The starting design was a nanobody directed at the cyclophilin-like domain-containing protein of Intestinibaculum porci. Every structure and outcome here was computed, and none was measured in a laboratory.

Target sequence: MKAIIAGKEISISLYQTATAENLMRVLPTGLDFHAFAHEYRAMGRHALNVAHVPMTSKLAKNSLYYDDRLEALCLMKDDVDITPEKRTCLARLSAEDVASLDGLEQFYVYLDNDEE

Starting nanobody: QVQLVESGGGLVQAGGSLRLSCAASGFTNDLRVEHWYRQAPGKEREWVAAILVSNGRTHYADSVKGRFTISRDNAKNTVYLQMNSLKPEDTAVYYCNVAALTVSGKIEQYWGQGTQVTVSA

Backbone model:
Amino acid sequence: MKAIIAGKEISISLYQTATAENLMRVLPTGLDFHAFAHEYRAMGRHALNVAHVPMTSKLAKNSLYYDDRLEALCLMKDDVDITPEKRTCLARLSAEDVASLDGLEQFYVYLDNDEE
Amino acid sequence: QVQLVESGGGLVQAGGSLRLSCAASGFTNDLRVEHWYRQAPGKEREWVAAILVSNGRTHYADSVKGRFTISRDNAKNTVYLQMNSLKPEDTAVYYCNVAALTVSGKIEQYWGQGTQVTVSA
């Protein structure tokens, strides 16, 4: 999967989970992210299936999660423990790519399939 | 100096049309995405449409697909939003937004002051 922000193309290698496969089926799509204290969050566009996928409360910095309670994609700015809530990890992004978003309060991301 | 100046807002009857313009100046390259956002009274600001300056690719929110068209005039550095089949729920302040990639690799955003669109029943 690729993400396009301000003409920058970020390559995202999704894990092979049912939730990641659900996301791939709705591409191409656009998401409106909002900055929160510890994450960037894009809500309410697509409900993804989390049945039988690995879930964790210990969220890693620079990793992309899906939160089924919020119906949101969440890009973590920090390591966070959200016990008792859980999310499923979709991918890990580079620290450089996530740092390029620093200071943004709201931004649009265009998501598309990889070429070919 | 980056400047964004919106124009073209106004009062229109349901089913009518308006064209918004955003004159964008001060950008030195095409590594940017130009957007329209809107904010209705008592609601969060929401994304409406985007155009990639480098290749002209467009994307739309589901609520406006088939009714709104984003385009740009490269010679004038102006982005447009053609709004057709307007509905009362399209009533909002419309904002021009540009997200641009800097030489440092950071993304910077710029917002216009907004233009009011009012759609009467």
């Amino acid at each position: 999967m690729k993400a396009i922000i301000a003409g920058k193309e970020i390559s995202i290698s999704l894990y092979q989970t049912a939730t990641a496969e659900n996301l791939m089926r709705v591409l191409p799509t656009g998401l409106d992210f909002h900055a929160f204290a510890h994450e960037y969050r894009a809500m309410g566009r697509h409900a993804l299936n989390v049945a039988h996928v690995p879930m964790t409360s210990k969220l890693a910095k620079n990793s992309l999660y899906y939160d089924d309670r919020l119906e949101a994609l969440c890009l973590m700015k920090d390591d966070v423990d959200i016990t008792p809530e859980k999310r499923t990890c979709l991918a890990r992004l580079s620290a450089e790519d996530v740092a390029s978003l620093d200071g943004l309060e709201q931004f649009y991301v265009y998501l598309d399939n990889d070429e070919e | 100096q980056v400047q964004l100046v919106e124009s073209g807002g106004g009062l229109v009857q349901a089913g009518g049309s308006l064209r918004l313009s955003c004159a964008a100046s001060g950008f030195t390259n095409d590594l940017r995405v130009e957007h329209w956002y809107r904010q209705a009274p008592g609601k969060e600001r929401e994304w409406v449409a985007a155009i990639l300056v480098s290749n002209g690719r467009t994307h739309y929110a589901d609520s406006v697909k088939g009714r709104f068209t984003i385009s740009r005039d490269n010679a004038k550095n102006t982005v447009y939003l053609q709004m057709n089949s307007l509905k009362p729920e399209d009533t909002a302040v419309y904002y021009c937004n540009v997200a641009a990639l800097t030489v440092s690799g950071k993304i910077e955003q710029y917002w216009g002051q907004g233009t009011q669109v009012t759609v009467s029943a």

Residues are numbered sequentially along each chain, without an antibody numbering scheme. The nanobody gathered His35, Tyr37, Trp47, Ala50 and His59 around the target's strand residue Tyr108. Its framework Tyr37 and Arg45 hydrogen-bonded to target Asp32 and Gln106, respectively, and its Asp62 formed a salt bridge with the target's own Arg45. CDR3 lay across target Ile5, Ala6, Lys8 and Leu104. Each mutant was compared with the baseline, the best design up to that point.

K106Y/I107H, in CDR3, was flagged for a large predicted loss of affinity. Binder Lys106 had only grazed target Ser100 and Asp102, while Ile107 had packed against target Ile5, Ala6 and Leu104 and shared a backbone hydrogen bond with Ser100. The mutant could not be placed reliably. Polar histidine may suit that greasy patch poorly, though either mutation could be responsible.

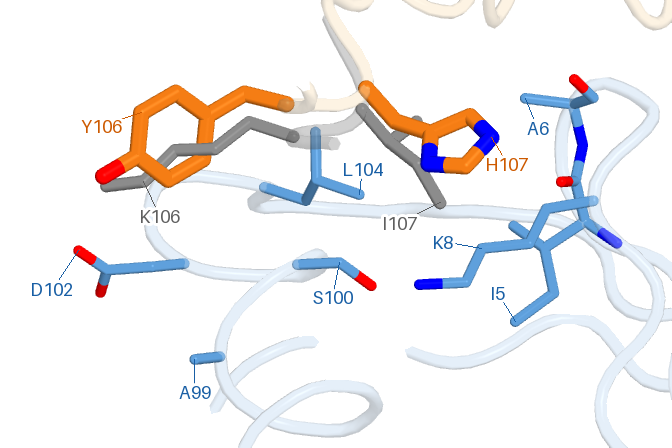
K106Y/I107H overlaid on the baseline pose near target Ile5, Ser100 and Leu104, with old side chains gray, new ones orange and target residues blue. Dashes in these pictures mark polar contacts in a single prediction; a bond that most other predictions lack is treated as absent in the text.

With H35Y/L101Y, the nanobody was predicted to bind more loosely than the baseline. CDR1's His35 had rested on target Tyr108, and CDR3's Leu101 on target Lys8. No dependable pose emerged, so crowding by either larger side chain is only a guess.

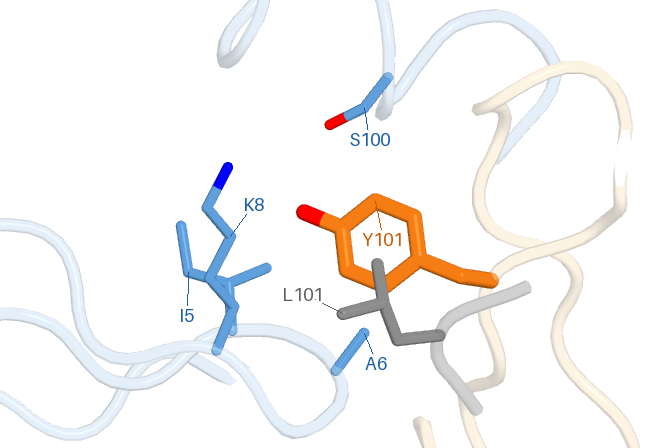
L101Y beside target Ala6 and Lys8.

Introducing H59Y/I107G was expected to lower binding sharply. CDR2's His59 had touched target Thr29, Tyr108 and Tyr110 and hydrogen-bonded to Tyr108. The mutant's placement was uncertain. Glycine removes binder Ile107's hydrophobic side chain and may loosen the loop, but its share of the loss was not isolated.

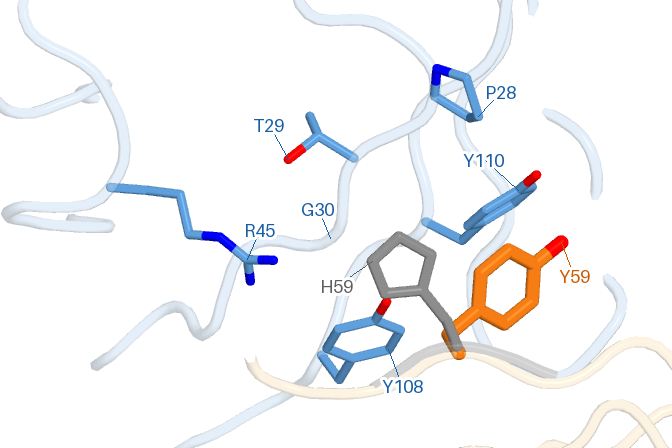
H59Y overlaid on the baseline pose near target Thr29, Tyr108 and Tyr110.

R57D/L101F registered as a large regression in predicted binding. CDR2's Arg57 had leaned on target Tyr110 and formed a salt bridge with Asp112, which an aspartate would probably repel. Phenylalanine also added bulk beside target Lys8. The model found no convincing pose to separate these effects.

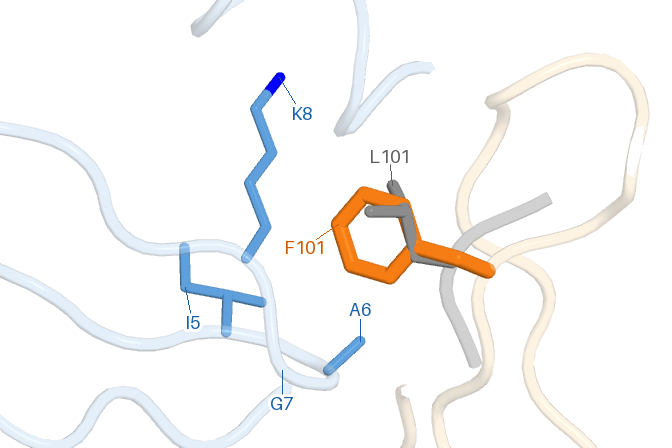
L101F overlaid on the baseline pose near target Ala6 and Lys8.

Within CDR3, Q109W greatly decreased predicted affinity. Binder Gln109 had packed against target Leu104 and hydrogen-bonded to the backbone of Gln106. The mutant had no reliable pose, plausibly because a rigid indole cannot reproduce the slender amide's fit and bonding.

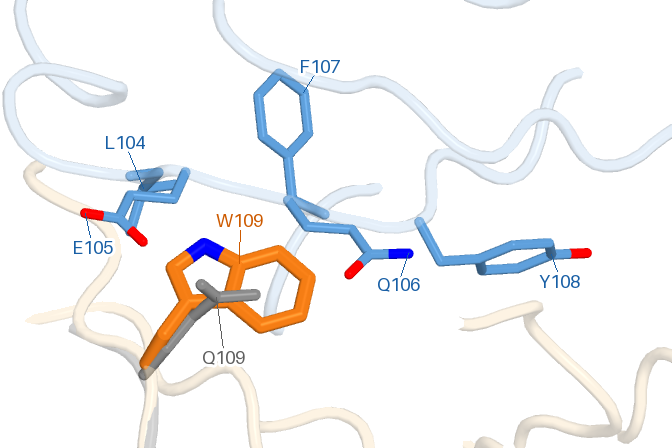
Q109W overlaid on the baseline pose near target Leu104 and Gln106.

H59S drew a flag for a possible affinity loss and left the pose unresolved. Serine is polar but probably too short to replace the histidine ring's packing and hydrogen bond at target Tyr108.

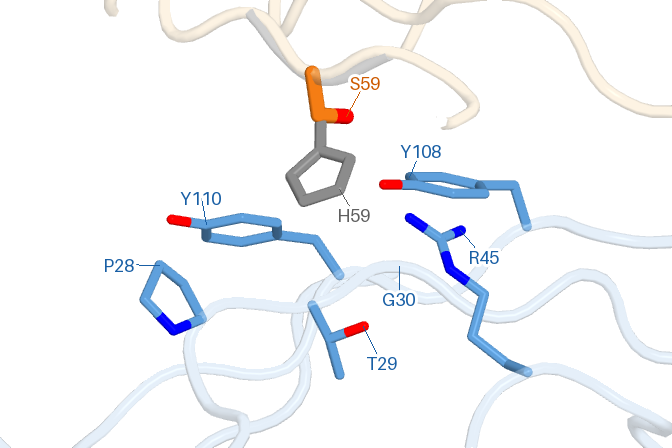
H59S overlaid on the baseline pose near target Tyr108 and Tyr110.

Next came R32G in CDR1, predicted to bind about as tightly as the baseline. Arginine and glycine both merely brushed target Ala6 and Gly7, suggesting that the long charged side chain contributed little. The mutation was not kept.

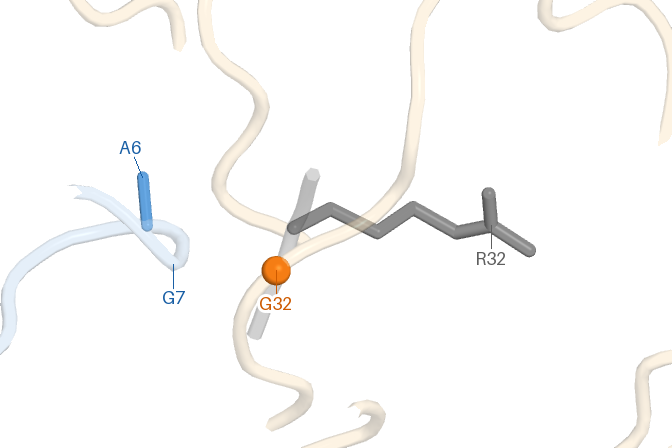
R32G beside target Ala6 and Gly7.

Introducing L31D in CDR1 left predicted binding essentially intact. Leucine had skimmed target Ala6 and Gly7, and aspartate skimmed only Ala6. Binder Tyr37 lost its hydrogen bond to target Asp32, and binder Leu52 its packing on Ile4, without evident cost. The baseline stayed unchanged.

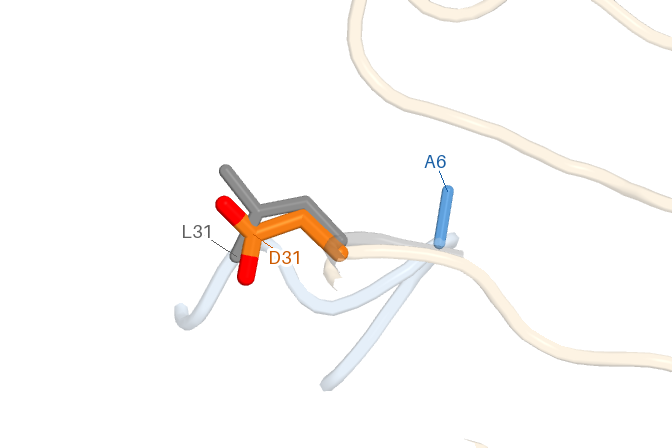
L31D beside target Ala6.

A99L, in CDR3, was a predicted improvement on the baseline. Alanine had reached only target Ala6, whereas leucine also packed against Ile5 and Phe107. The larger aliphatic group apparently filled spare hydrophobic space, although binder Leu52 slipped away from target Ile4. This mutant became the baseline.

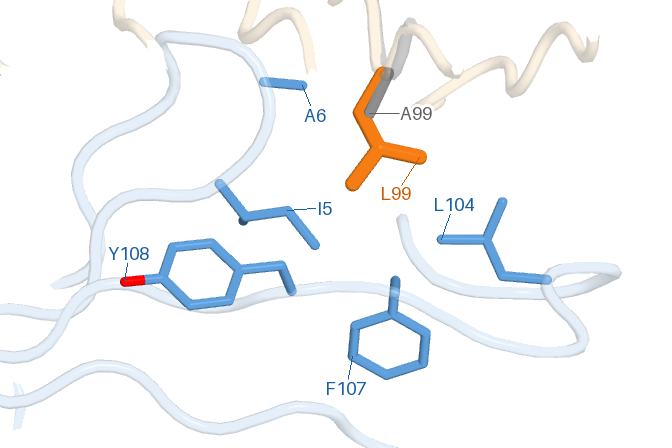
A99L among target Ile5, Ala6 and Phe107.

On that background, L101F decreased predicted affinity. Phenylalanine lay against target Lys8 as leucine had. Binder Arg32 even gained a backbone hydrogen bond with target Ala6, and binder Leu52 returned to Ile4, so the contacts do not explain the loss.

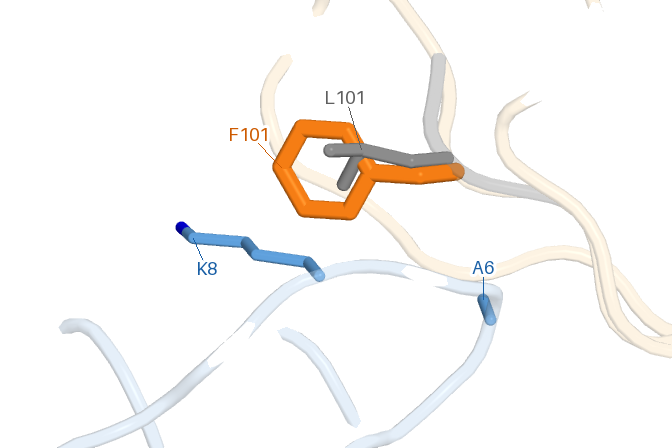
L101F beside target Ala6 and Lys8.

L101I/Q109L was flagged for a steep predicted loss, with no trustworthy pose. Isoleucine altered the branching beside target Lys8, and leucine could not supply binder Gln109's hydrogen bond to the target's Gln106 backbone. A need for that bond would also fit Q109W, though neither mutation was isolated here.

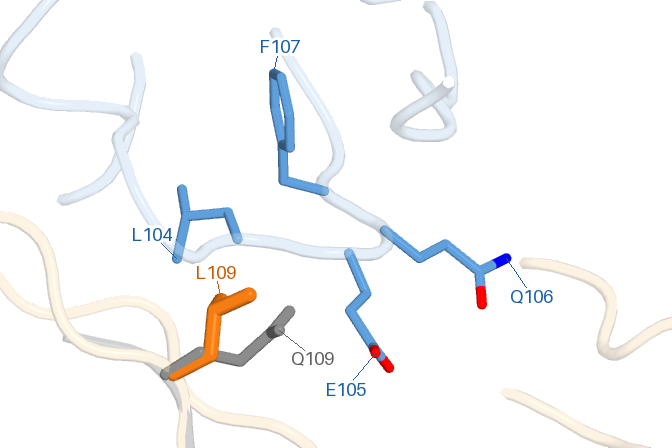
Q109L overlaid on the baseline pose near target Leu104 and Gln106.

The K106I mutant was modelled as a far looser binder than the baseline. Lysine had made only glancing contact with target Ser100 and Asp102, and isoleucine made no consistent contact. Such slight contacts hardly explain the drop, but lost attraction to Asp102 or a shift in CDR3 might.

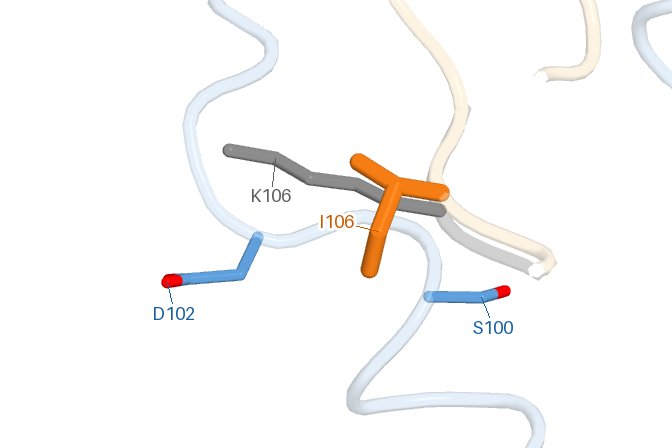
K106I near target Ser100 and Asp102.

Introducing R32I lowered predicted binding. Isoleucine grazed only target Ala6, where arginine had also grazed Gly7. Some contacts formed elsewhere, but binder His35 left target Tyr108, binder Leu99 left Phe107, and binder Tyr37 lost its bond to Asp32. Since glycine was tolerated, the branched side chain may have disturbed the nanobody's seating.

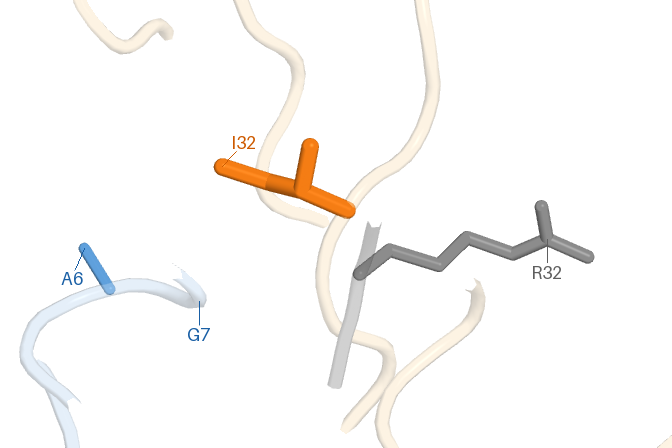
R32I beside target Ala6 and Gly7.

L52F, in CDR2, came out ahead of the baseline in predicted binding. Leucine had been just within reach of target Ile4, while phenylalanine packed against it, presumably helped by its broad ring. Binder Gln109 also gained a hydrogen bond to the target's Glu105 backbone. L52F joined A99L in the baseline.

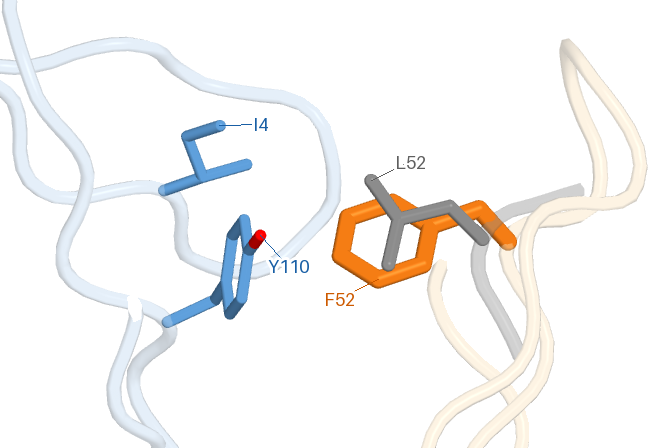
L52F near target Ile4 and Tyr110.

Within this new baseline, K106I decreased predicted affinity, though less severely than before. Lysine had brushed target Ala99, Ser100 and Asp102, and isoleucine brushed only Ser100. Binder Leu99 also lost its packing on target Ile5, consistent with an effect spreading through CDR3.

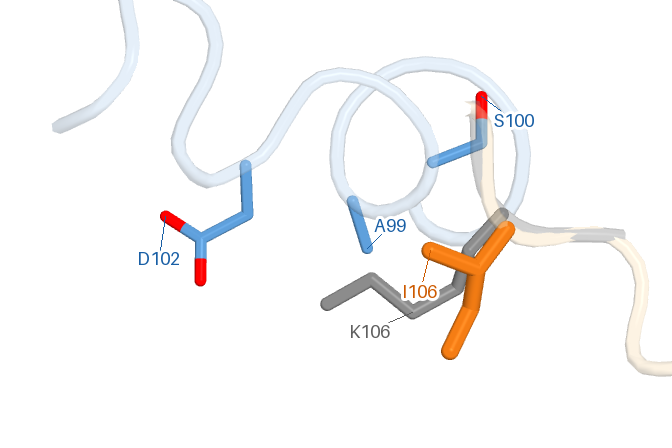
K106I near target Ala99, Ser100 and Asp102.

V33S/G105N was flagged for a possible affinity gain. In CDR3, glycine had scarcely met target Lys8 and Ser100, whereas asparagine hydrogen-bonded to Lys8 and Glu96, a good match for an amide that both accepts and donates. In CDR1, serine gave up valine's packing on target Ala6, which also lost binder Ile107 but gained Phe52. Neither mutation was tested alone, and both were carried forward.

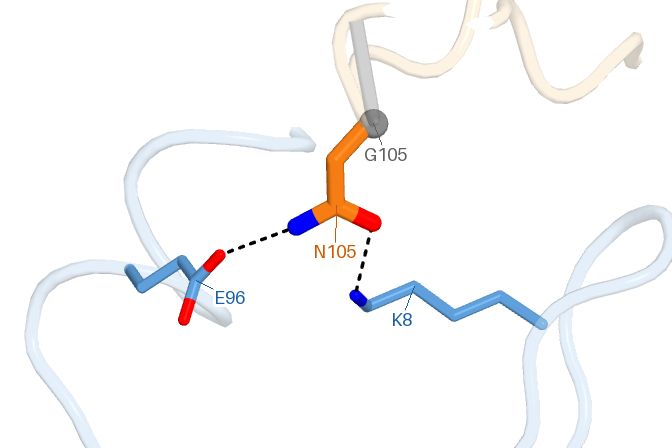
G105N beside target Lys8 and Glu96.

The L31R/F52D mutant was predicted to bind about as tightly as the baseline. Arginine, like leucine, stayed peripheral near target Ala6. Aspartate surrendered phenylalanine's packing on target Ile4 and Ala6 and merely skimmed Gly7, while binder Ile107 regained Ala6. The contacts do not readily explain why losing the ring cost so little. Neither mutation was kept.

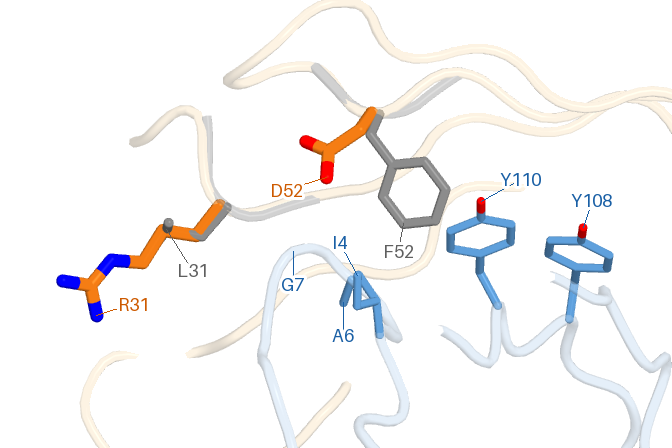
L31R/F52D near target Ile4, Ala6 and Gly7.

The best design overall was V33S/L52F/A99L/G105N. It had a confidently modelled interface and was predicted to bind far better than the start.

Final nanobody: QVQLVESGGGLVQAGGSLRLSCAASGFTNDLRSEHWYRQAPGKEREWVAAIFVSNGRTHYADSVKGRFTISRDNAKNTVYLQMNSLKPEDTAVYYCNVLALTVSNKIEQYWGQGTQVTVSA

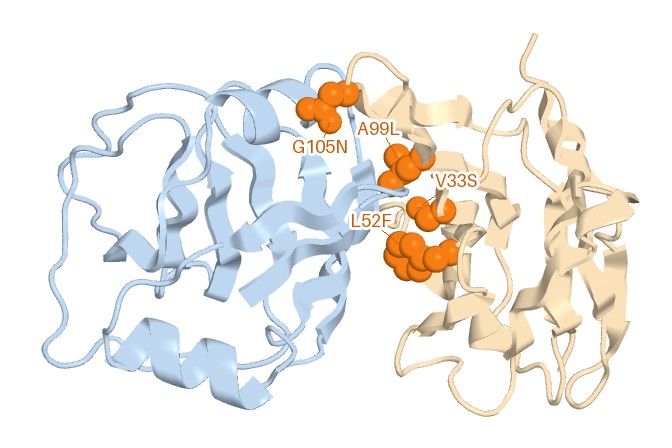
The final complex, with the target pale blue, the nanobody pale orange and side chains that differ from the start as orange spheres.

For this target, the predictions favor hydrophobic packing bordered by well-placed hydrogen bonds. The nanobody's His35, Tyr37, Trp47, Ala50 and His59 surrounded target Tyr108, with binder Arg45 and Asp62 supplying polar contacts, although most of these positions were never varied. In CDR3, they favor leucine at 99 against target Ile5, Ala6 and Phe107, leucine at 101 against Lys8, and glutamine at 109 to bond with the target backbone. They also support keeping Ile107, changed only in double mutants, and pairing Asn105 with Ser33. Phenylalanine at binder position 52 improved on leucine but appeared dispensable in a later combination.

The predictions disfavor serine at binder position 59, phenylalanine at 101, tryptophan at 109 and isoleucine at 32 or 106, and less conclusively an acid at 57. Binder position 31 appeared tolerant of either charge, but Lys106 showed that a residue with little target contact can still be worth preserving.